# Refining an antibody Fv against a bacteriophage HNH endonuclease

The target is a bacteriophage HNH endonuclease, a member of a widespread family of DNA-cutting enzymes.

Target sequence: MTTEEVIEAIKTNKKYKIYKSREFRTLRLQVLKTFHYECQRCKESNKITPAVLVHHVQKVTKHPELAFEEFYIDKNGIKQRNLIPLCKECHEAIHHRYGFRPNQTKSEQNFINEERW

The site combines a helical surface, a group of strands and an acidic loop. The binder is an antibody Fv with a heavy chain (HC) and a light chain (LC), each numbered sequentially rather than by an antibody scheme.

Starting design: VH: EVQLQESGPSLVKPSQTLSLTCSVTGDSITSLQWSWIRKFPGNKLEYMGYIDKYGATYYHPSLKSRISITRDTSKNQYYLQLNSVTTEDTATYYCARNGFQYWGQGTSVTVSS VL: DIVLTQSPATLSVTPGDSVSLSCRASQSVRNYLHWYQQKSHESPRLLIKYASQSVSGIPSRFSGSGSGTDFTLSINSVETEDFGMYFCQQDRGRNYTFGGGTKLEIK

The two are predicted to dock like this:
């Protein structure tokens, strides 16, 4: 998908096209494998938790050009990771969606909640 | 201020493993990405690989079977291992932080019988 | 991998001349393109970051332009200290690559 197609998907409330795309699904698998399927926020607290999704640090709605970028350049000119493996609990804590754990793993369709940040 | 210094042997025999150390002061090696680059005779630069702040490594495809980049966070050091060297691995080796504003002095390594 | 092709390979100039060095990428690197100078027996020195952004401590005679696949480093009024090698480098994605370099030498 081009940046223009990403912008159009956002405008038409079809953000699921981004997350269901072959481009994103391929990139998500690469990122998960790179981190041995471990949640990176849990790892910062010395806890080993399986990652089930990949989170965009730079919101797709604000930075559609970064939708398929593993890295971004911050305001200080430093290359930072844009795609972070997370467990469902850490992802929900970022979005403040749930105060409890659902009994199922995050599906690709749950990406709608990331877009509201 | 950030400083990087390479250390290791200046001469390695063919088929052996080249092992280099980068010692970092003024920054933590867990904060950013840390790279190895080499310059061949004839002034060609090759990006060899890096270790990021999460410990994930990325290697140039031509080196993927021979290269290993590791770190010791307690010593604030990261390391290059290059296996099965040949005379074509003769180069000046640099360590560098991402953004490539901070480089070590470089260490000259000759691969020769 | 993204190949960076620098031209010309060698550029012979007289001090005071203004010059332009080219870097072409095999696919888009957006603005993730950086320029370095390397003099004999020294470490590379960052001149320009993100295609066109200035770097603290670098003389204003160095400037960069371009985006995507075509990039230019310009040196207005070359000084004797400017002779040496010039490299472009890209860091889009996982695999960083360097161009082959341009040698700037005295005519």
């Amino acid at each position: 998908m081009t940046t223009e197609e990403v912008i159009e998907a956002i405008k038409t409330n079809k953000k699921y096209k981004i997350y269901k795309s072959r481009e994103f699904r391929t990139l998500r698998l690469q990122v998960l494998k790179t981190f041995h399927y471990e949640c990176q926020r849990c790892k910062e607290s010395n806890k080993i938790t399986p990652a089930v999704l990949v989170h965009h640090v730079q919101k797709v709605t604000k930075h559609p050009e970064l939708a398929f970028e593993e890295f971004y350049i911050d305001k200080n000119g430093i290359k930072q990771r844009n795609l972070i493996p997370l467990c469902k609990e850490c992802h929900e804590a970022i979005h403040h969606r749930y105060g409890f754990r659902p009994n199922q793993t995050k599906s690709e369709q749950n990406f709608i909640n990331e877009e509201r940040w | 201020e950030v400083q990087l210094q390479e250390s290791g042997p200046s001469l390695v025999k063919p088929s052996q493993t080249l092992s280099l150390t980068c010692s970092v002061t003024g920054d933590s090696i867990t904060s950013l990405q840390w790279s190895w680059i080499r310059k061949f005779p004839g002034n060609k630069l090759e990006y060899m690989g890096y270790i990021d702040k999460y410990g994930a490594t990325y290697y140039h495809p031509s080196l993927k079977s021979r290269i290993s980049i590791t770190r010791d966070t307690s010593k604030n050091q990261y390391y290059l291992q290059l296996n099965s060297v040949t005379t074509e691995d003769t180069a000046t080796y640099y360590c560098a932080r991402n953004g490539f504003q901070y480089w070590g002095q470089g260490t000259s390594v000759t691969v020769s019988s | 991998d993204i190949v960076l092709t620098q031209s010309p390979a060698t550029l012979s100039v007289t001090p005071g001349d203004s010059v332009s060095l080219s870097c072409r990428a095999s696919q888009s690197v957006r603005n993730y393109l950086h320029w370095y100078q390397q003099k004999s027996h020294e470490s590379p020195r960052l001149l320009i970051k993100y295609a066109s952004q200035s770097v603290s401590g670098i003389p204003s005679r160095f400037s960069g332009s371009g985006s995507g696949t075509d990039f230019t480093l310009s040196i207005n009024s070359v000084e004797t200290e400017d002779f040496g090698m010039y490299f472009c480098q890209q860091d889009r994605g996982r695999n960083y690559t360097f161009g082959g370099g341009t040698k700037l030498e005295i005519k």

Initially, the second HC loop covers target Thr34, Phe35 and Arg81, while the LC meets Glu69 and Glu70 in the target's acidic loop and Ile73 and Lys79 in its strands. All complexes described here are models, and every outcome is a prediction drawn from them rather than a measurement. Each round applies one or two swaps to the incumbent, the best design so far.

## Round 1

HC N98Q is paired with LC Y50L. HC Asn98, in CDR-H3, only grazes target Lys79; LC Tyr50, in CDR-L2, rests on target Ile73 and hydrogen-bonds to the Gly77 backbone.

Predicted affinity is higher, and this design becomes the incumbent. HC Gln98 bonds to the target's Lys79 backbone, and LC Leu50 keeps the Ile73 contact. Elsewhere, HC Leu32 loosens from target Ile78 and HC Asp52 loses its salt bridge to Arg81. The new bond may help, but neither swap can be credited alone.

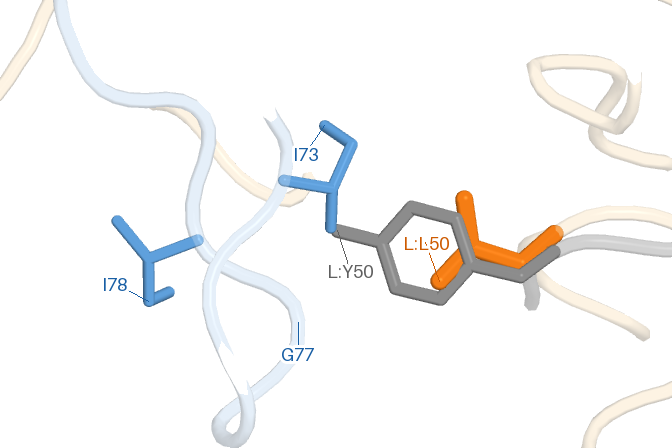
LC Y50L beside target Ile73, Gly77 and Ile78, with the old side chain gray, the new one orange and target residues blue. In every panel, a dashed line is a polar contact in that particular model; the description keeps to bonds found in a majority of the models.

## Round 2

LC R30K and Y32R both alter CDR-L1, where Arg30 brushes target Glu65, Leu66 and Glu69, and Tyr32 lies against target Ile73.

The variant is predicted to bind far more weakly and is discarded. It yields no reliable pose, so contacts cannot explain the loss, although a charged arginine plausibly suits hydrophobic Ile73 less than a ring does.

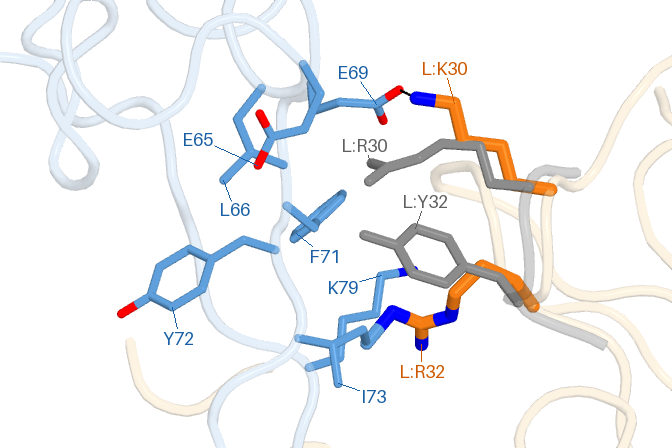
LC Y32R and R30K with target Glu65, Glu69, Ile73 and Lys79.

## Round 3

HC Y54F removes a hydroxyl from a CDR-H2 ring lying on target Phe35 and Arg81. LC G93E adds an acidic side chain in CDR-L3, where the glycine backbone bonds to target Lys79.

The pair is predicted to be strongly deleterious, and the incumbent stands. The complex cannot be modeled with confidence, and either swap could be responsible.

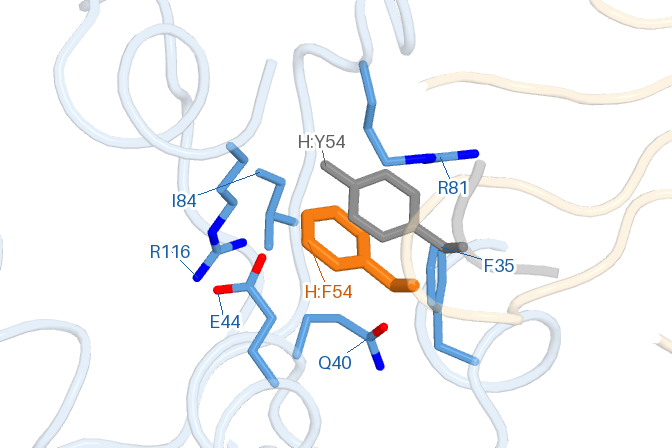
HC Y54F among target Phe35, Arg81 and Ile84.

## Round 4

The swaps are HC L32V and Y58F. Leu32, in CDR-H1, skims target Ile78; Tyr58, in CDR-H2, contacts target Thr34 and Phe71 and hydrogen-bonds to Arg81.

Predicted affinity is much lower, so neither is kept. No dependable pose emerges. Phenylalanine lacks the hydroxyl for the Arg81 bond, a possible cause, but the valine's effect is not separated from it.

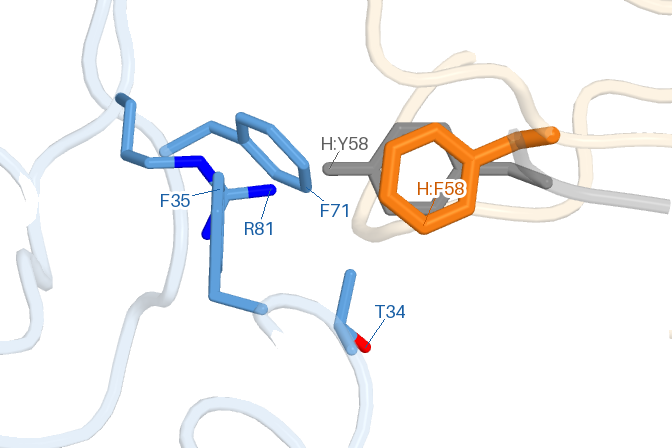
HC Y58F with target Thr34, Phe35, Phe71 and Arg81.

## Round 5

LC R30N and R92G remove two positive charges. LC Arg30 sits loosely by the acidic loop, and Arg92, in CDR-L3, forms a salt bridge with target Glu69.

This design is predicted to bind much more weakly and is set aside. Its placement is too uncertain to read contacts from. Leaving Glu69 without a partner may matter, as may the flexibility glycine adds.

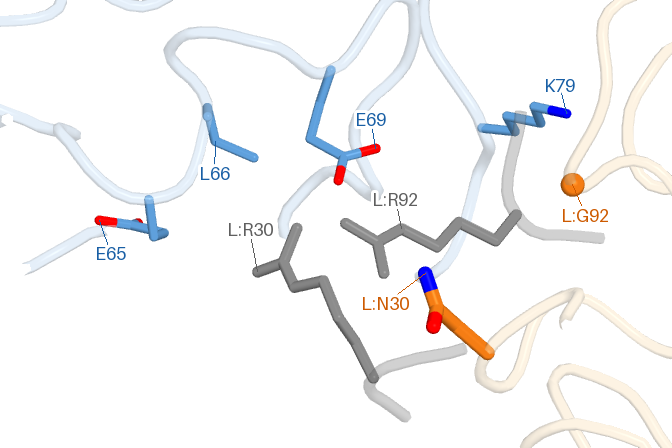
LC R92G and R30N near target Glu65, Leu66, Glu69 and Lys79.

## Round 6

HC Y54Q replaces the ring on target Phe35 and Arg81, while LC L50I reshapes the side chain on target Ile73.

Together they are predicted to be neutral, leaving the incumbent in place. HC Gln54 only grazes target Phe35 and Gln40, LC Ile50 contacts Ile73 and Gly77, and LC Lys49 gains a bond to the target's Asn76 backbone. Either the ring contributes little or the LC gains offset its loss.

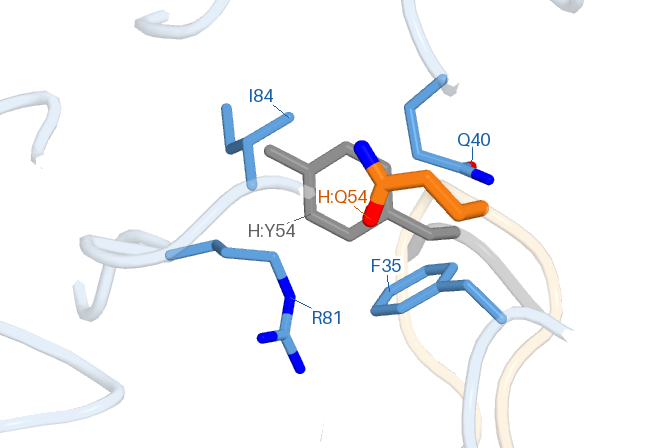
HC Y54Q with target Phe35, Gln40, Arg81 and Ile84.

## Round 7

LC R30K is tried alone, replacing the arginine that lightly touches target Glu65, Leu66 and Glu69.

The swap is predicted to be beneficial and is carried forward. LC Lys30 forms a salt bridge with Glu69. Since the charge is unchanged, the gain probably reflects a better fit of lysine's compact amine. The predicted loss in round 2 therefore points to LC Y32R, alone or in combination.

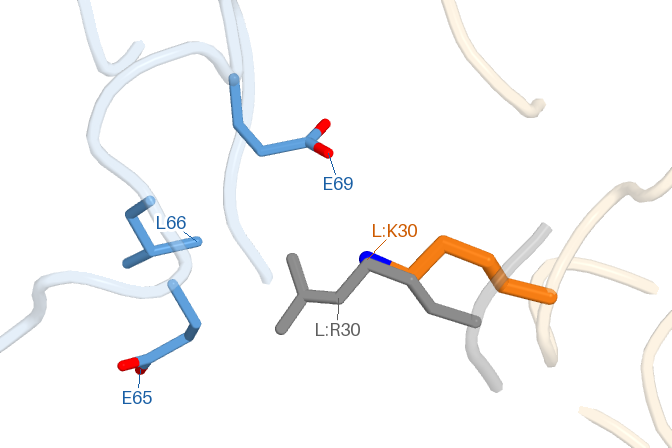
LC R30K facing target Glu65, Leu66 and Glu69.

## Round 8

HC Q98N restores the original asparagine where glutamine bonds to the target's Lys79 backbone. LC Y32H shrinks the ring resting on target Ile73 and Lys79.

Predicted affinity is lower, and both are dropped. HC Asn98 makes the backbone bond too, but LC His32 retains only Ile73, and HC Lys53 loses its bond to target Gln80. Some packing is gained elsewhere. Reduced coverage by the smaller, more polar histidine is a plausible but unisolated cause.

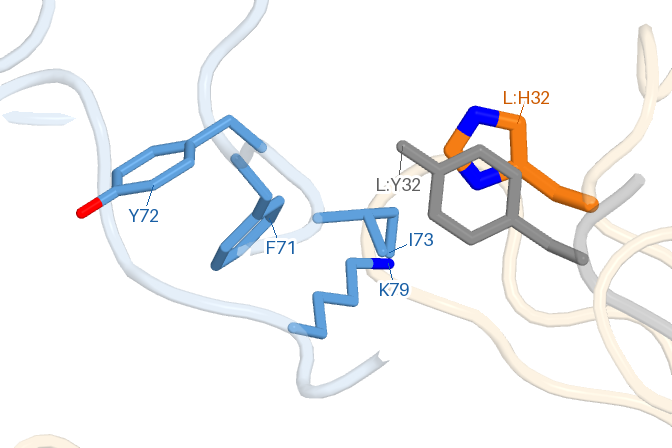
LC Y32H beside target Phe71, Tyr72, Ile73 and Lys79.

## Round 9

HC A56P comes with HC F100S. Ala56, in CDR-H2, touches target Phe35, whereas Phe100, in CDR-H3, has no persistent target contact.

The result is predicted to bind more tightly and becomes the incumbent. HC Pro56 lies against both Thr34 and Phe35 of the target helix; HC Ser100 remains unengaged. Proline may add nonpolar contact and stiffen its loop, though an indirect contribution from serine cannot be excluded.

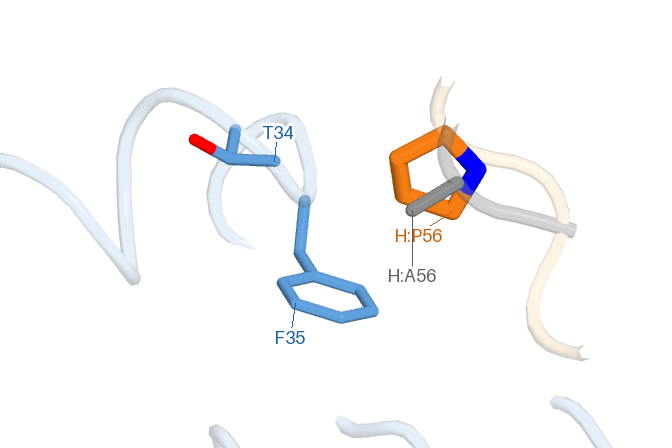
HC A56P against target Thr34 and Phe35.

## Round 10

LC L50Y and R94N are combined. LC Leu50 covers target Ile73 and Gly77. Arg94, in CDR-L3, hydrogen-bonds to target Thr34, lies along Thr34 and Phe71, and pairs with Glu70, albeit near the positive Arg81.

The combination is predicted to be deleterious and is not retained. LC Tyr50 keeps the leucine's contacts and adds a bond to the target's Lys79 backbone. LC Asn94 touches Phe71 and hydrogen-bonds to Glu70, but gives up the salt bridge and Thr34, the likelier source of the loss.

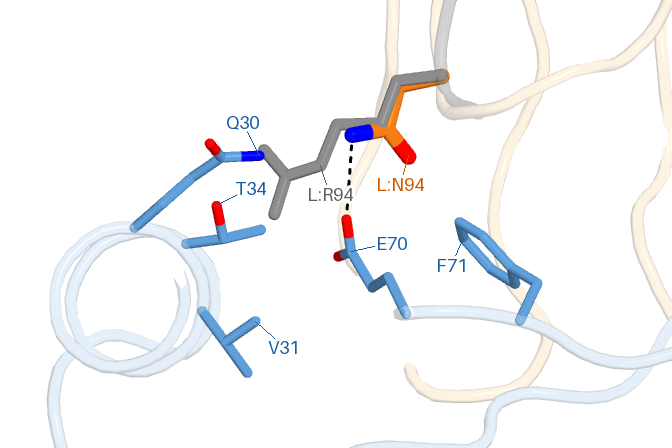
LC R94N with target Thr34, Glu70 and Phe71.

## Round 11

HC Y54F now appears alone, at a tyrosine contacting target Phe35, Arg81 and Ile84.

Predicted affinity is essentially unchanged, and tyrosine stays. HC Phe54 preserves those contacts and also reaches target Asn110. The hydroxyl seems dispensable, which makes LC G93E the more probable cause of the result in round 3.

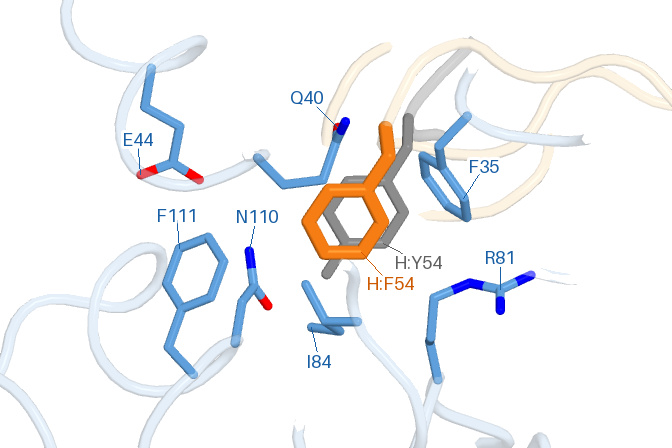
HC Y54F among target Phe35, Arg81, Ile84 and Asn110.

## Round 12

LC R92L and G93K change neighbors in CDR-L3: the arginine paired with target Glu69 and the glycine whose backbone bonds to target Lys79.

The variant is predicted to bind more weakly, so the incumbent remains. LC Leu92 leaves Glu69 and merely brushes Lys79, LC Lys93 keeps the backbone bond, and LC Arg94 slips off target Phe71. The lost salt bridge and a new positive charge near Lys79 could both contribute.

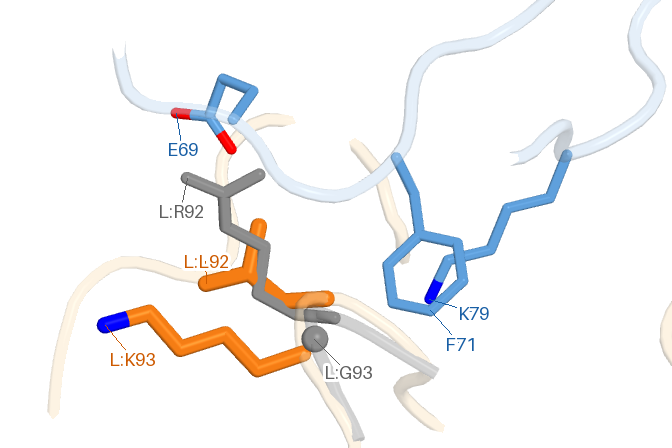
LC G93K and R92L with target Glu69, Phe71 and Lys79.

## Round 13

LC G93I by itself puts a branched side chain on the backbone that bonds to target Lys79.

Predicted affinity is far lower, and the swap is rejected. LC Ile93 makes no lasting contact, and the interface rearranges: HC Tyr58 loses target Thr34 and Arg81, while new contacts include a salt bridge from LC Asp91 to Lys79. This position probably needs glycine's small size or backbone freedom, consistent with the glutamate and lysine variants.

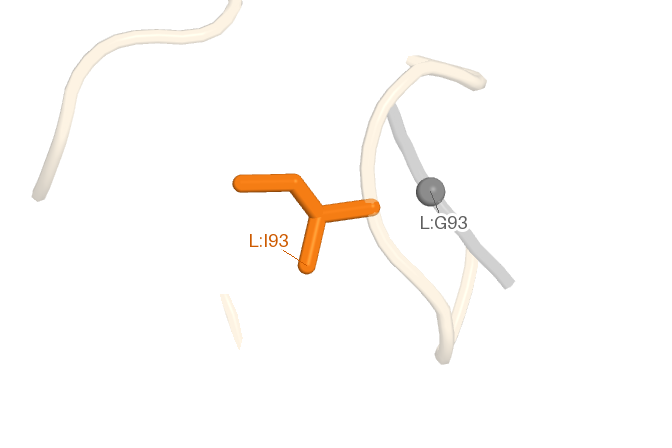
LC G93I, with the old binder laid onto the new pose and no target residue near enough to draw.

## Round 14

HC Y54E places an acid where the ring meets target Phe35, Arg81 and Ile84. LC R92K changes the base paired with target Glu69.

The predicted effect is neutral, and neither is adopted. LC Lys92 maintains the salt bridge. HC Glu54 contacts only Phe35, and HC Asp52 loses its bridge to Arg81, present again in the incumbent. HC position 54 thus appears tolerant even of charge.

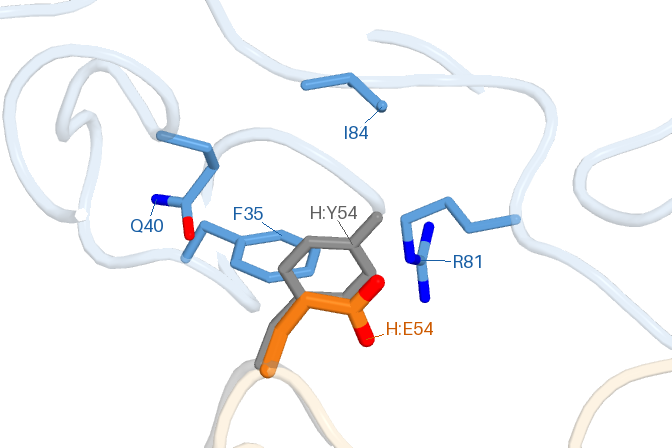
HC Y54E beside target Phe35, Gln40, Arg81 and Ile84.

## Round 15

LC L33F enlarges a CDR-L1 residue with no stable target contact, and LC R92Y replaces the arginine bridging to target Glu69.

Predicted affinity is higher, and both enter the incumbent. LC Tyr92 lies against Glu69 and hydrogen-bonds to it. LC Phe33 stays off the target, but neighboring Tyr32 gains a bond to the target's Phe71 backbone, while LC Arg94 loses its Phe71 contact. With LC Lys30 already supplying a charge, tyrosine may complement Glu69 well; alternatively, Phe33 may reposition its loop.

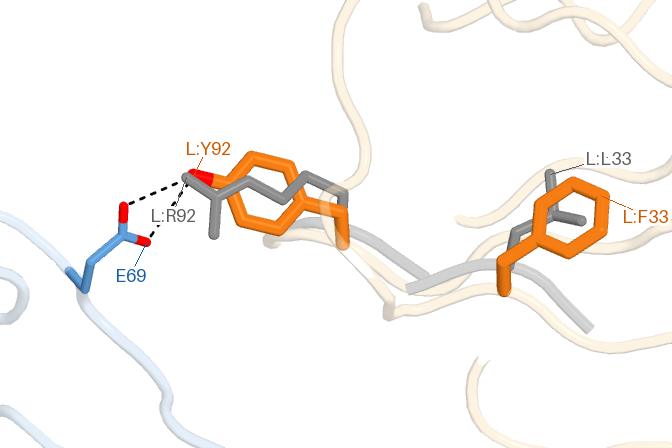
LC R92Y and L33F with target Glu69.

## Round 16

HC Q33E accompanies HC Y54F. Gln33, in CDR-H1, just reaches target Phe71, and HC Tyr54 rests on target Phe35 and Arg81.

The design is predicted to bind about as tightly as the incumbent, which is retained. HC Glu33 has no consistent contact, HC Phe54 adds target Ile84 and Asn110, and LC Arg94 regains Phe71. Extra contact around HC position 54 again seems to count for little.

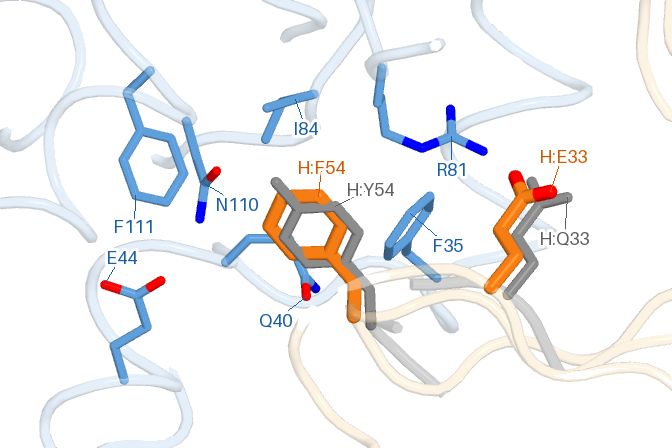
HC Y54F and Q33E with target Phe35, Arg81, Ile84 and Asn110.

## Round 17

LC S54L alters a CDR-L2 residue without regular target contact. LC Y96N replaces a CDR-L3 tyrosine hydrogen-bonded to target Lys79.

The swaps are predicted to be neutral and are not carried forward. LC Leu54 remains unengaged, LC Asn96 scarcely reaches Lys79, and LC Arg94 recovers target Phe71. The tyrosine's bond may be expendable because several other groups hold Lys79.

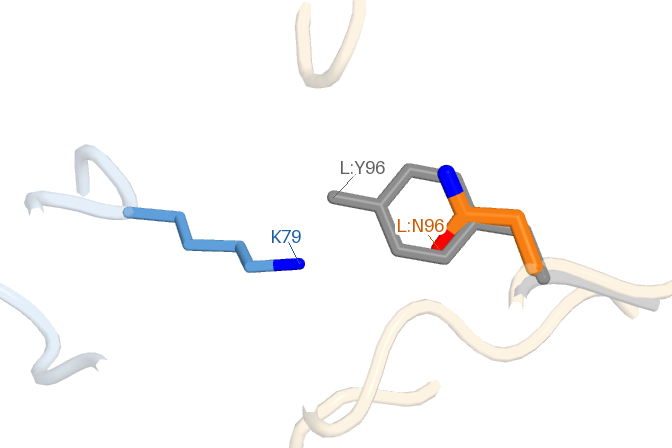
LC Y96N beside target Lys79.

## What the target asks of a binder

The best design is that of round 15. It carries HC A56P, N98Q and F100S with LC R30K, L33F, Y50L and R92Y. Its interface is modeled with confidence, and its predicted affinity is far higher than the starting design's.

Final design: VH: EVQLQESGPSLVKPSQTLSLTCSVTGDSITSLQWSWIRKFPGNKLEYMGYIDKYGPTYYHPSLKSRISITRDTSKNQYYLQLNSVTTEDTATYYCARQGSQYWGQGTSVTVSS VL: DIVLTQSPATLSVTPGDSVSLSCRASQSVKNYFHWYQQKSHESPRLLIKLASQSVSGIPSRFSGSGSGTDFTLSINSVETEDFGMYFCQQDYGRNYTFGGGTKLEIK

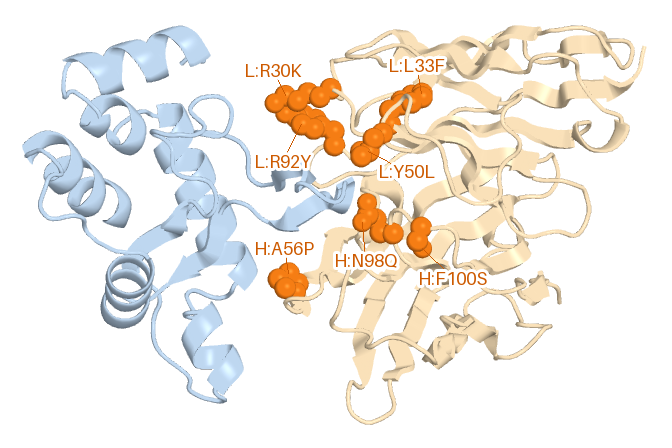
The final complex, with the target pale blue, the binder pale orange and side chains that differ from the start as orange spheres.

At the target's acidic loop, the predictions favor lysine at LC 30 and a charged or hydrogen-bonding partner for Glu69 at LC 92, with LC Arg94 spanning Glu70 and Thr34. On the strands, they favor tyrosine at LC 32 and an aliphatic residue at LC 50 over target Ile73, with the backbones of LC Asp91 and Gly93 holding Lys79. Against the helix, the favored design places HC Pro56 on target Thr34 and Phe35 and keeps HC Tyr58 bonded to Arg81. HC 54 accepts varied side chains, and LC 96 appears forgiving.

The clearest thing to avoid is a bulky side chain at LC 93. With less certainty, because the evidence comes from paired swaps, the predictions also disfavor arginine or histidine at LC 32, glycine or leucine at LC 92, asparagine at LC 94, and loss of the hydroxyl at HC 58.